# A nanobody against a bacterial PTS EIIA protein

The starting design was a nanobody that rested its three CDR loops on a largely helical surface of a bacterial PTS EIIA type-2 domain-containing protein. Every structure and every change in binding described here was computed, not measured.

Target sequence: MRLFSLIAEDLVLLDVKAGERNSALREMVTALKRAKKISKDKELYDKLLKRENEGSTAVGGGFAIPHAKHKGIKNPVVLVALSRRGVEFHAPDGKPVRFFFFVVSHPADPGLNLRILAAIAHLLRKSSALAERLAGAETARQVLDVIRQEEESLHEG

Starting nanobody: QVQLQESGGGLVQAGGSLRLSCTTSGRTSSTDVISWFRQAPGEEREFVGAILTFINDTYYADSVKGRFTISRDNAKNTFYLQMNSLKTEDTAVYYCAALERLRGIFRPEYFDYWGQGTQVTVSS

Predicted starting complex, target first:
């Protein structure tokens, strides 16, 4: 399964306005509702906060992988969000987060959720250019192209 | 290369507690998963629990859920398995294992690196 195939253009949020964790998560949940992927947005938002309170999903280098299970979603979705100002997200390196991979999956398939999270982690660890290239992207299509190209080079290499 | 060394095994009475350590060295930054497996005499290696090293999400076998907890100390390059409310059925050699790239579910054949194991014996 290829990560870029899970990200549609309407699931790219080019500039998160919020500067702090809770409001940024709210913006991402709202984007999923606007894209008609969920209806019970408050329920999903509460699950996200609960998971983040157990420990930040920020992974360093300006990336975070917020994630939750939600029965209202039949197929997993990945939303990519960028932030020009940076979001205070309690990263272990103390830096603001500028790039988000937001994962929502159904609780009945924990194996699929695990594979998606691992694919993201692999991309983030192995692609040294990802942050720089995402920062230069100006459209949702450009974001998707960067992710596709970086993921393809890891599978070929 | 990743090297793994377990410690902390021993003899403990049923109902007691024990903490195992898995000290890691080498290229640990490229590891997606650290898992604990166990093997009783005459049995196959059995999944106990795992931690996703990049976000610290944890997973446990049903037989140990609520009793065992995985944690880590990055300053010491060490992962822990805290075992509470131990039962005689928990008697086994415990192994930590590392998987560089998650390719499937938590099965022994997918793990690239293994420790030597540490014996845990739970007496009644």
């Amino acid at each position: 399964m290829r990560l870029f195939s899970l990200i549609a253009e309407d699931l790219v949020l080019l500039d998160v306005k919020a500067g702090e964790r809770n409001s940024a998560l709210r913006e991402m949940v709202t984007a999923l509702k606007r894209a008609k992927k969920i209806s019970k947005d408050k329920e999903l938002y509460d699950k996200l906060l609960k998971r983040e309170n157990e420990g930040s999903t920020a992974v360093g280098g300006g990336f975070a992988i917020p994630h939750a299970k939600h029965k209202g979603i039949k197929n997993p979705v990945v939303l990519v969000a960028l932030s020009r100002r940076g979001v205070e997200f309690h990263a272990p390196d103390g830096k603001p987060v500028r790039f988000f991979f937001f994962v929502v999956s159904h609780p009945a398939d924990p194996g699929l959720n695990l594979r998606i999270l691992a694919a993201i982690a692999h991309l983030l660890r192995k692609s040294s250019a990802l942050a720089e290239r995402l920062a230069g992207a100006e459209t949702a299509r450009q974001v998707l192209d960067v992710i596709r190209q970086e993921e393809e080079s890891l599978h070929e290499g | 290369q990743v090297q793994l060394q377990e410690s902390g095994g021993g003899l403990v009475q049923a109902g007691g507690s024990l903490r195992l350590s898995c000290t890691t060295s080498g290229r640990t930054s490229s590891t997606d998963v650290i898992s604990w497996f166990r093997q009783a005499p005459g049995e196959e290696r059995e999944f106990v629990g795992a931690i996703l090293t990049f976000i610290n999400d944890t997973y446990y076998a049903d037989s140990v859920k609520g009793r065992f907890t995985i944690s880590r100390d990055n300053a010491k390059n060490t992962f822990y398995l805290q075992m509470n409310s131990l039962k005689t059925e928990d008697t086994a050699v415990y192994y930590c294992a590392a998987l560089e790239r998650l390719r499937g579910i938590f099965r022994p054949e997918y793990f690239d690196y293994w420790g030597q194991g540490t014996q845990v014996t739970v007496s009644s």

Numbering runs sequentially along each chain, and residues are the nanobody's unless assigned to the target.

In CDR2, Leu52, Phe54, Ile55 and Tyr59 covered a hydrophobic patch formed by target Ile65, Leu114, Leu117 and Ala121, while Asp57 met target Arg51 and His67. In CDR1, Asp32 formed a salt bridge with target Arg125. In CDR3, Arg101 lay against target His122, and Leu102 against target Leu114 and Ala118. Each trial mutated the best design so far, the incumbent, and was compared with it.

## The hydrophobic patch and its rim

The first trial, p.Leu52Asp/p.Phe54Tyr, had a strongly negative predicted effect. Leu52 had touched target Leu114, and Phe54 target Ile65, Leu117 and Ala121, but the mutant could not be placed reliably. Burying a charge and a hydroxyl among nonpolar groups was probably costly, though their shares could not be separated.

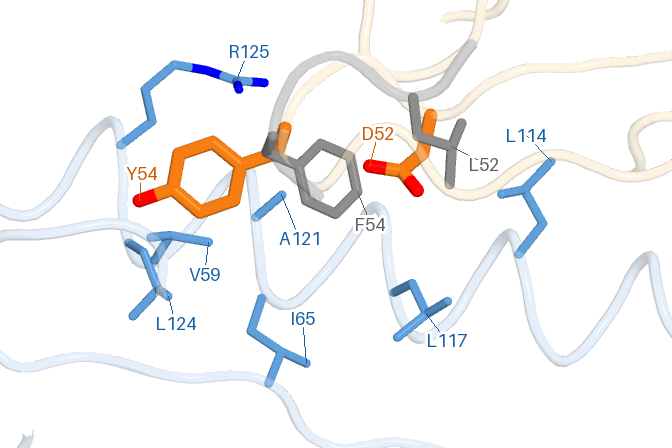
The p.Leu52Asp/p.Phe54Tyr sites near target Ile65, Leu114, Leu117 and Ala121, with old side chains gray, new ones orange and target residues blue. Only one of the repeated predictions is pictured each time, with dashes for its possible hydrogen bonds; only those that persist from model to model count as bonds in the text.

For p.Arg101His, the predicted effect was neutral. Histidine gave up arginine's packing against target His122, suggesting that this contact counted for little in the starting design, which remained the incumbent.

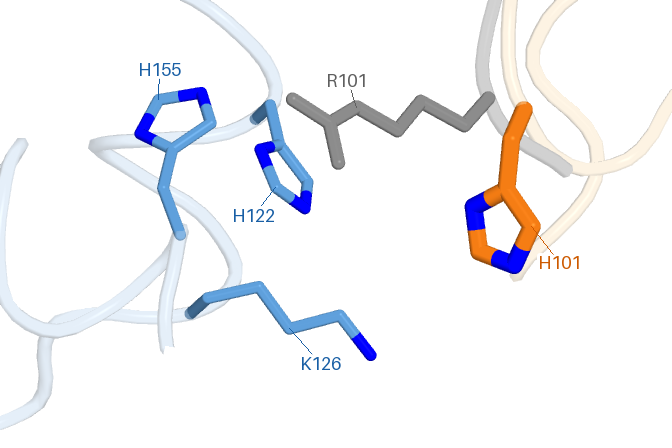
The p.Arg101His site with target His122, Lys126 and His155.

## CDR2 around target Arg51 and His67

The pair p.Ile55Leu/p.Gly104Asp was neutral in its predicted effect. Leu55 kept the backbone hydrogen bond with target Arg51 and moved its packing from target Leu117 to target Thr57, Val59 and Ile65, apparently an even trade. Neither residue at position 104 engaged the target consistently.

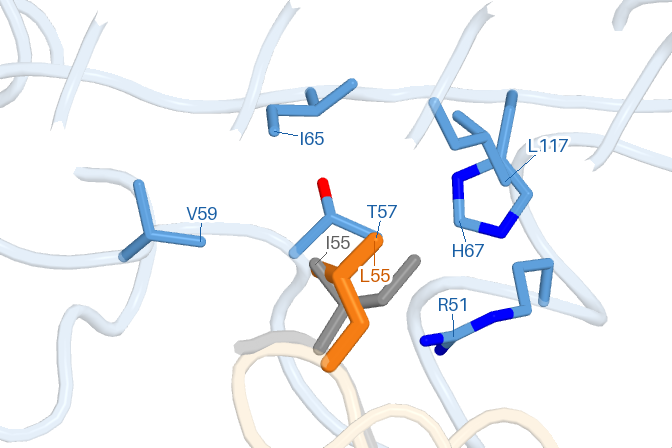
The p.Ile55Leu site among target Arg51, Thr57, Val59, Ile65 and Leu117.

With p.Ile55Asn, the predicted effect was negative. The backbone bond with target Arg51 survived, but packing on target Leu117 vanished without replacement. Asparagine is close to leucine in size, so its polarity was the likely problem.

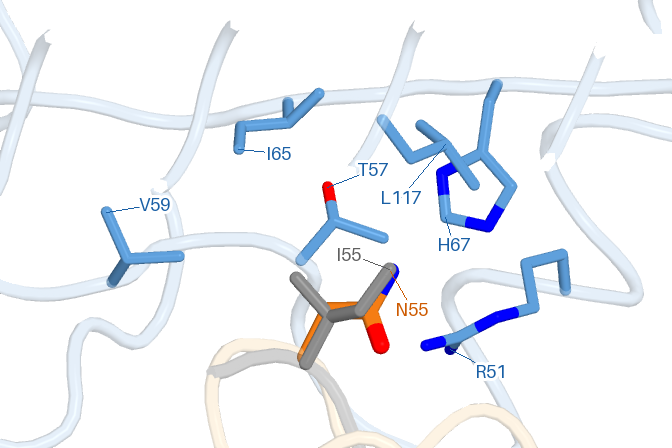
The p.Ile55Asn site beside target Arg51 and Leu117.

Next came p.Ser30Asp/p.Asp57Leu, with a negative predicted effect. Ser30 had only grazed target Arg125, and Asp30 gained a salt bridge with target Lys126. Leu57, however, lost aspartate's salt bridge with target Arg51 and its hydrogen bond and packing with target His67, which seemingly outweighed the gain.

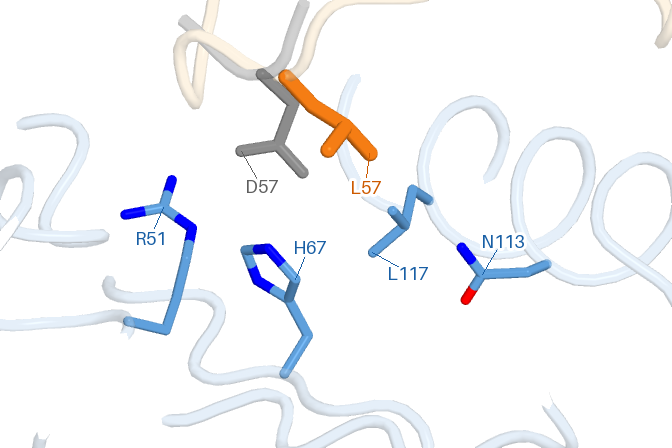
The p.Asp57Leu site with target Arg51, His67 and Leu117.

The predicted effect of p.Ile55Leu/p.Phe106Met was negligible. Leu55 retained isoleucine's contacts and added target Thr57, Val59 and His67, while Met106 lost phenylalanine's faint touch on target Leu114. Broader contact alone did not make a better design.

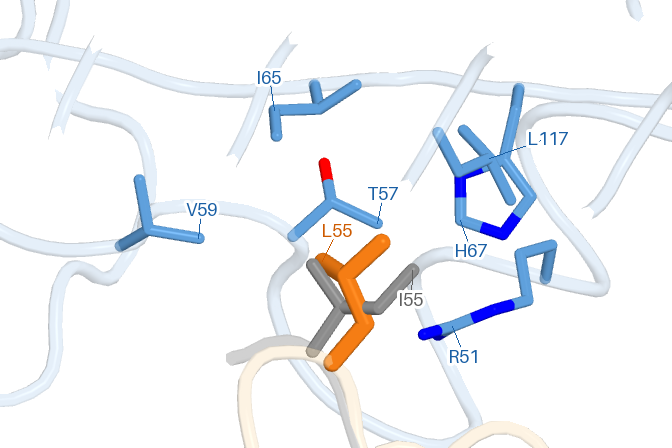
The p.Ile55Leu site near target Thr57, Val59, His67 and Leu117.

Combining p.Ser29Tyr/p.Asp57Val gave a negative predicted effect. Tyr29 made a backbone hydrogen bond with target Arg125, which serine had merely brushed. Val57 exchanged aspartate's polar contacts for packing on target Leu117. The nanobody also shifted, and Ile55 lost its bond with target Arg51.

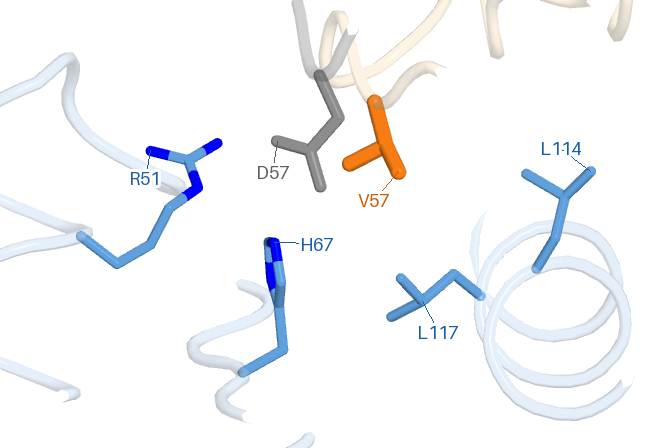
The p.Asp57Val site among target Arg51, His67, Leu114 and Leu117.

On its own, p.Asp57Leu had a negative predicted effect. Leucine packed against target His67 and Leu117 but could supply neither the salt bridge nor the hydrogen bond, and Ile55 again let go of target Arg51. New hydrogen bonds elsewhere did not compensate. This trial isolated the cost of replacing Asp57, probably because its carboxylate served two partners at once.

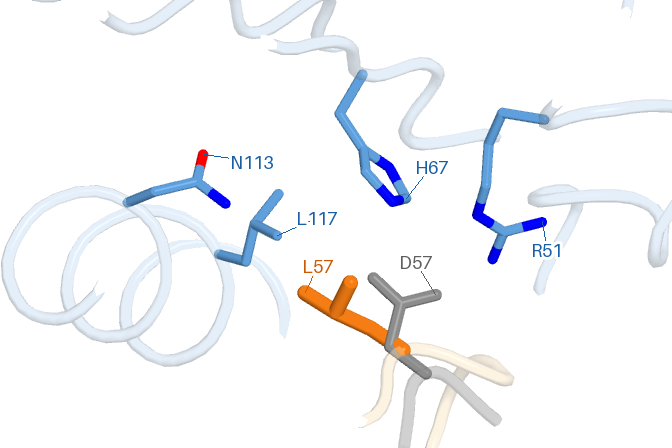
The p.Asp57Leu site beside target Arg51, His67, Asn113 and Leu117.

For p.Ile55Leu/p.Tyr59Ala, the predicted effect was positive, and both mutations entered the incumbent. Leu55 added target Thr57 and Ile65 to its packing, while Ala59 kept target Leu114 and reached target Pro110. The nanobody resettled, gaining hydrogen bonds between Ser30 and target Arg125 and between Asp32 and target His122. Leu55 had appeared in two neutral pairs, so removing the bulky tyrosine may have allowed the move, but neither mutation was tested alone.

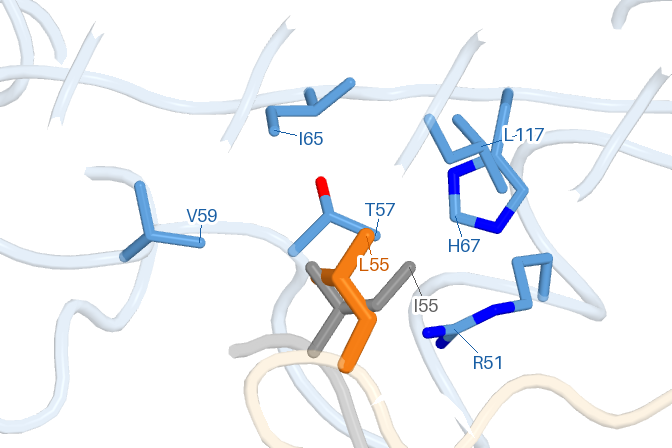
The p.Ile55Leu site with target Arg51, Thr57, Ile65 and Leu117.

Repeating p.Asp57Leu on this incumbent produced a strongly negative predicted effect. Without the aspartate that had held target Arg51 and His67, no dependable binding arrangement emerged. The shifted interface seemed to rely on this polar anchor even more.

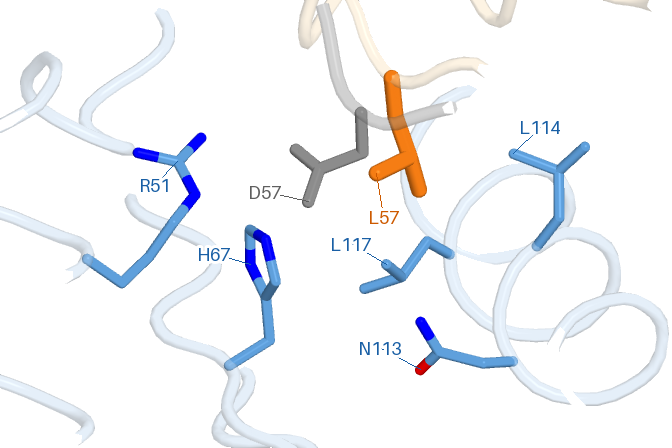
The p.Asp57Leu site near target Arg51, His67 and Leu114.

## The loops along the target's helical face

In CDR1, p.Ser30Arg had a neutral predicted effect and was not kept. Both residues made a backbone hydrogen bond with target Arg125, so the side chain appeared to matter little to that contact.

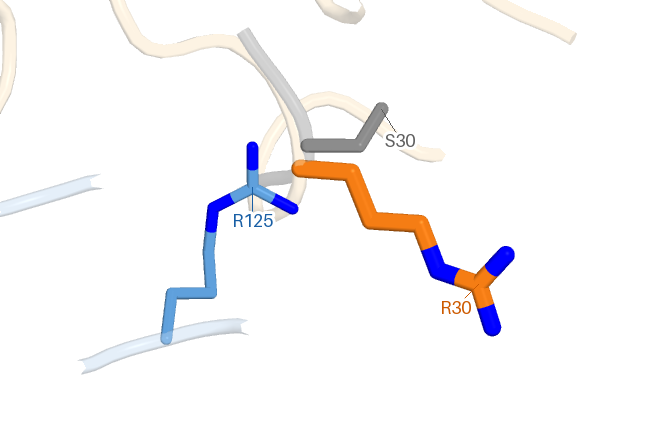
The p.Ser30Arg site beside target Arg125.

In CDR3, p.Gly104Asp/p.Ile105Ser had a positive predicted effect, and the pair was carried forward. Asp104 formed a backbone hydrogen bond with target Arg115, where glycine had no stable contact. Ser105 gave up isoleucine's packing on target Leu114 and just brushed target Arg115. Leu102 regained packing on target Leu114 and Arg101 on target His122, although the two recent CDR1 hydrogen bonds disappeared. Asp104 had found no partner earlier, so any benefit from it probably depended on its surroundings.

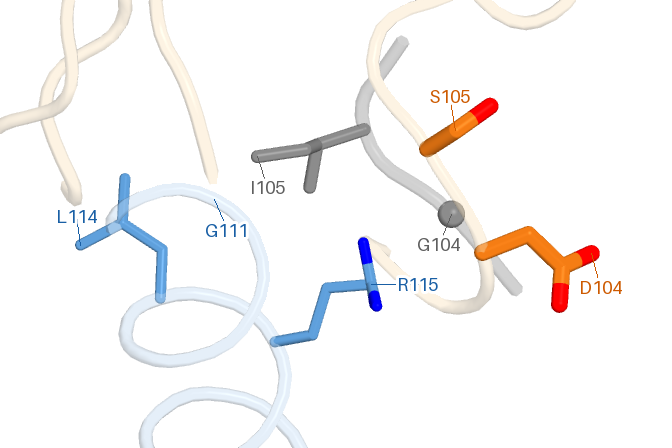
The p.Gly104Asp/p.Ile105Ser sites with target Gly111, Leu114 and Arg115.

The trial of p.Phe54Ile/p.Arg103Trp returned a neutral predicted effect, leaving the incumbent in place. Ile54 touched target Val59 instead of target Leu117, Ala118 and Ala121. Trp103 spread over target Leu114, Arg115 and Ala118, where arginine had made only glancing contact. A loss and a gain may have cancelled.

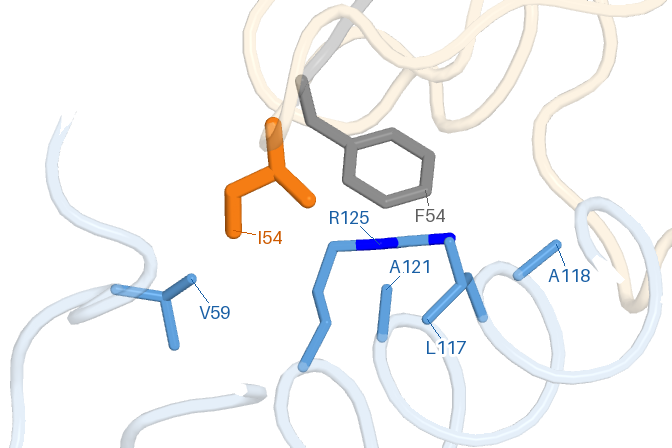
The p.Phe54Ile site among target Val59, Leu117, Ala118 and Ala121.

With p.Ala59Met, the predicted effect was positive, and this design became the incumbent. Methionine kept alanine's contacts with target Pro110 and Leu114 and added target Gly111. Its flexible, nonpolar chain plausibly filled space that alanine left open, without tyrosine's rigid bulk.

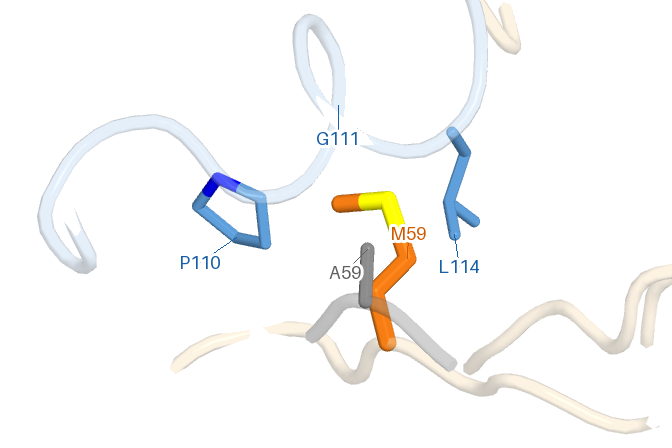
The p.Ala59Met site near target Pro110, Gly111 and Leu114.

## CDR3 beside target His122

The mutation p.Arg101Lys had a negative predicted effect. By now Arg101 both packed against target His122 and hydrogen-bonded to it. Lysine preserved the charge and the packing but lost the bond, pointing to a role for arginine's guanidinium group.

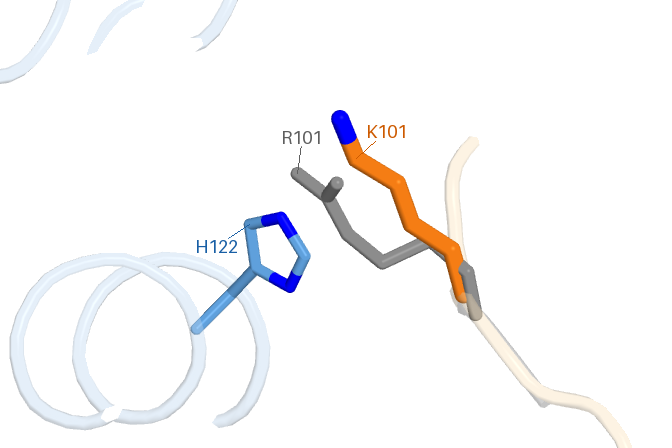
The p.Arg101Lys site beside target His122.

For p.Arg101Ser, the predicted effect was also negative. The short serine scarcely reached target His122 and made no hydrogen bond to it. Histidine may have been tolerated earlier because the starting design had no such bond to lose.

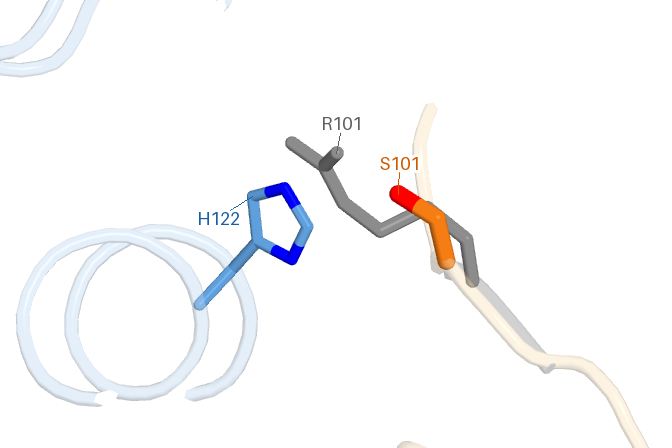
The p.Arg101Ser site with target His122.

## The whole interface

The best design carried p.Ile55Leu/p.Tyr59Met/p.Gly104Asp/p.Ile105Ser. Relative to the start, the combined predicted effect was strongly positive, and the interface was modelled with confidence.

Final nanobody: QVQLQESGGGLVQAGGSLRLSCTTSGRTSSTDVISWFRQAPGEEREFVGAILTFLNDTMYADSVKGRFTISRDNAKNTFYLQMNSLKTEDTAVYYCAALERLRDSFRPEYFDYWGQGTQVTVSS

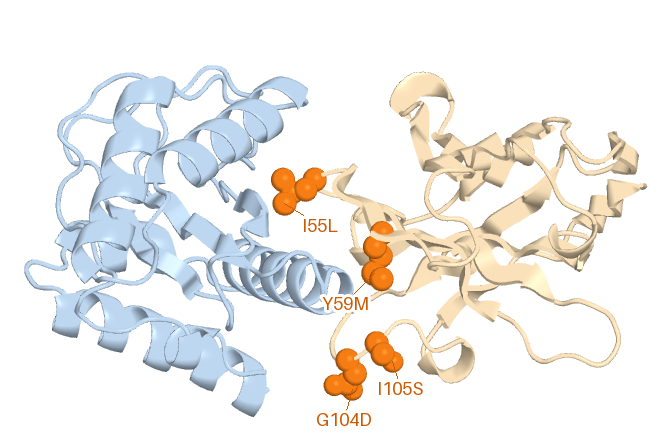
The final complex, with the target pale blue, the nanobody pale orange and side chains that differ from the start as orange spheres.

The predictions favored a nonpolar center with specific polar contacts around it. Leu52, Phe54 and Leu102 covered the patch around target Leu114, Leu117 and Ala118. Position 55 suited leucine or isoleucine, and position 59 suited methionine reaching toward target Pro110 and Gly111.

The clearest polar preference was Asp57, facing target Arg51 and His67, followed by Arg101 once it bonded to target His122. Asp104 and Ser105 were favored as a pair near target Arg115. Asp32 retained its salt bridge with target Arg125 but was never varied.

The predictions argued against making the center polar, putting a hydrophobic residue at position 57, or treating lysine as a substitute for Arg101.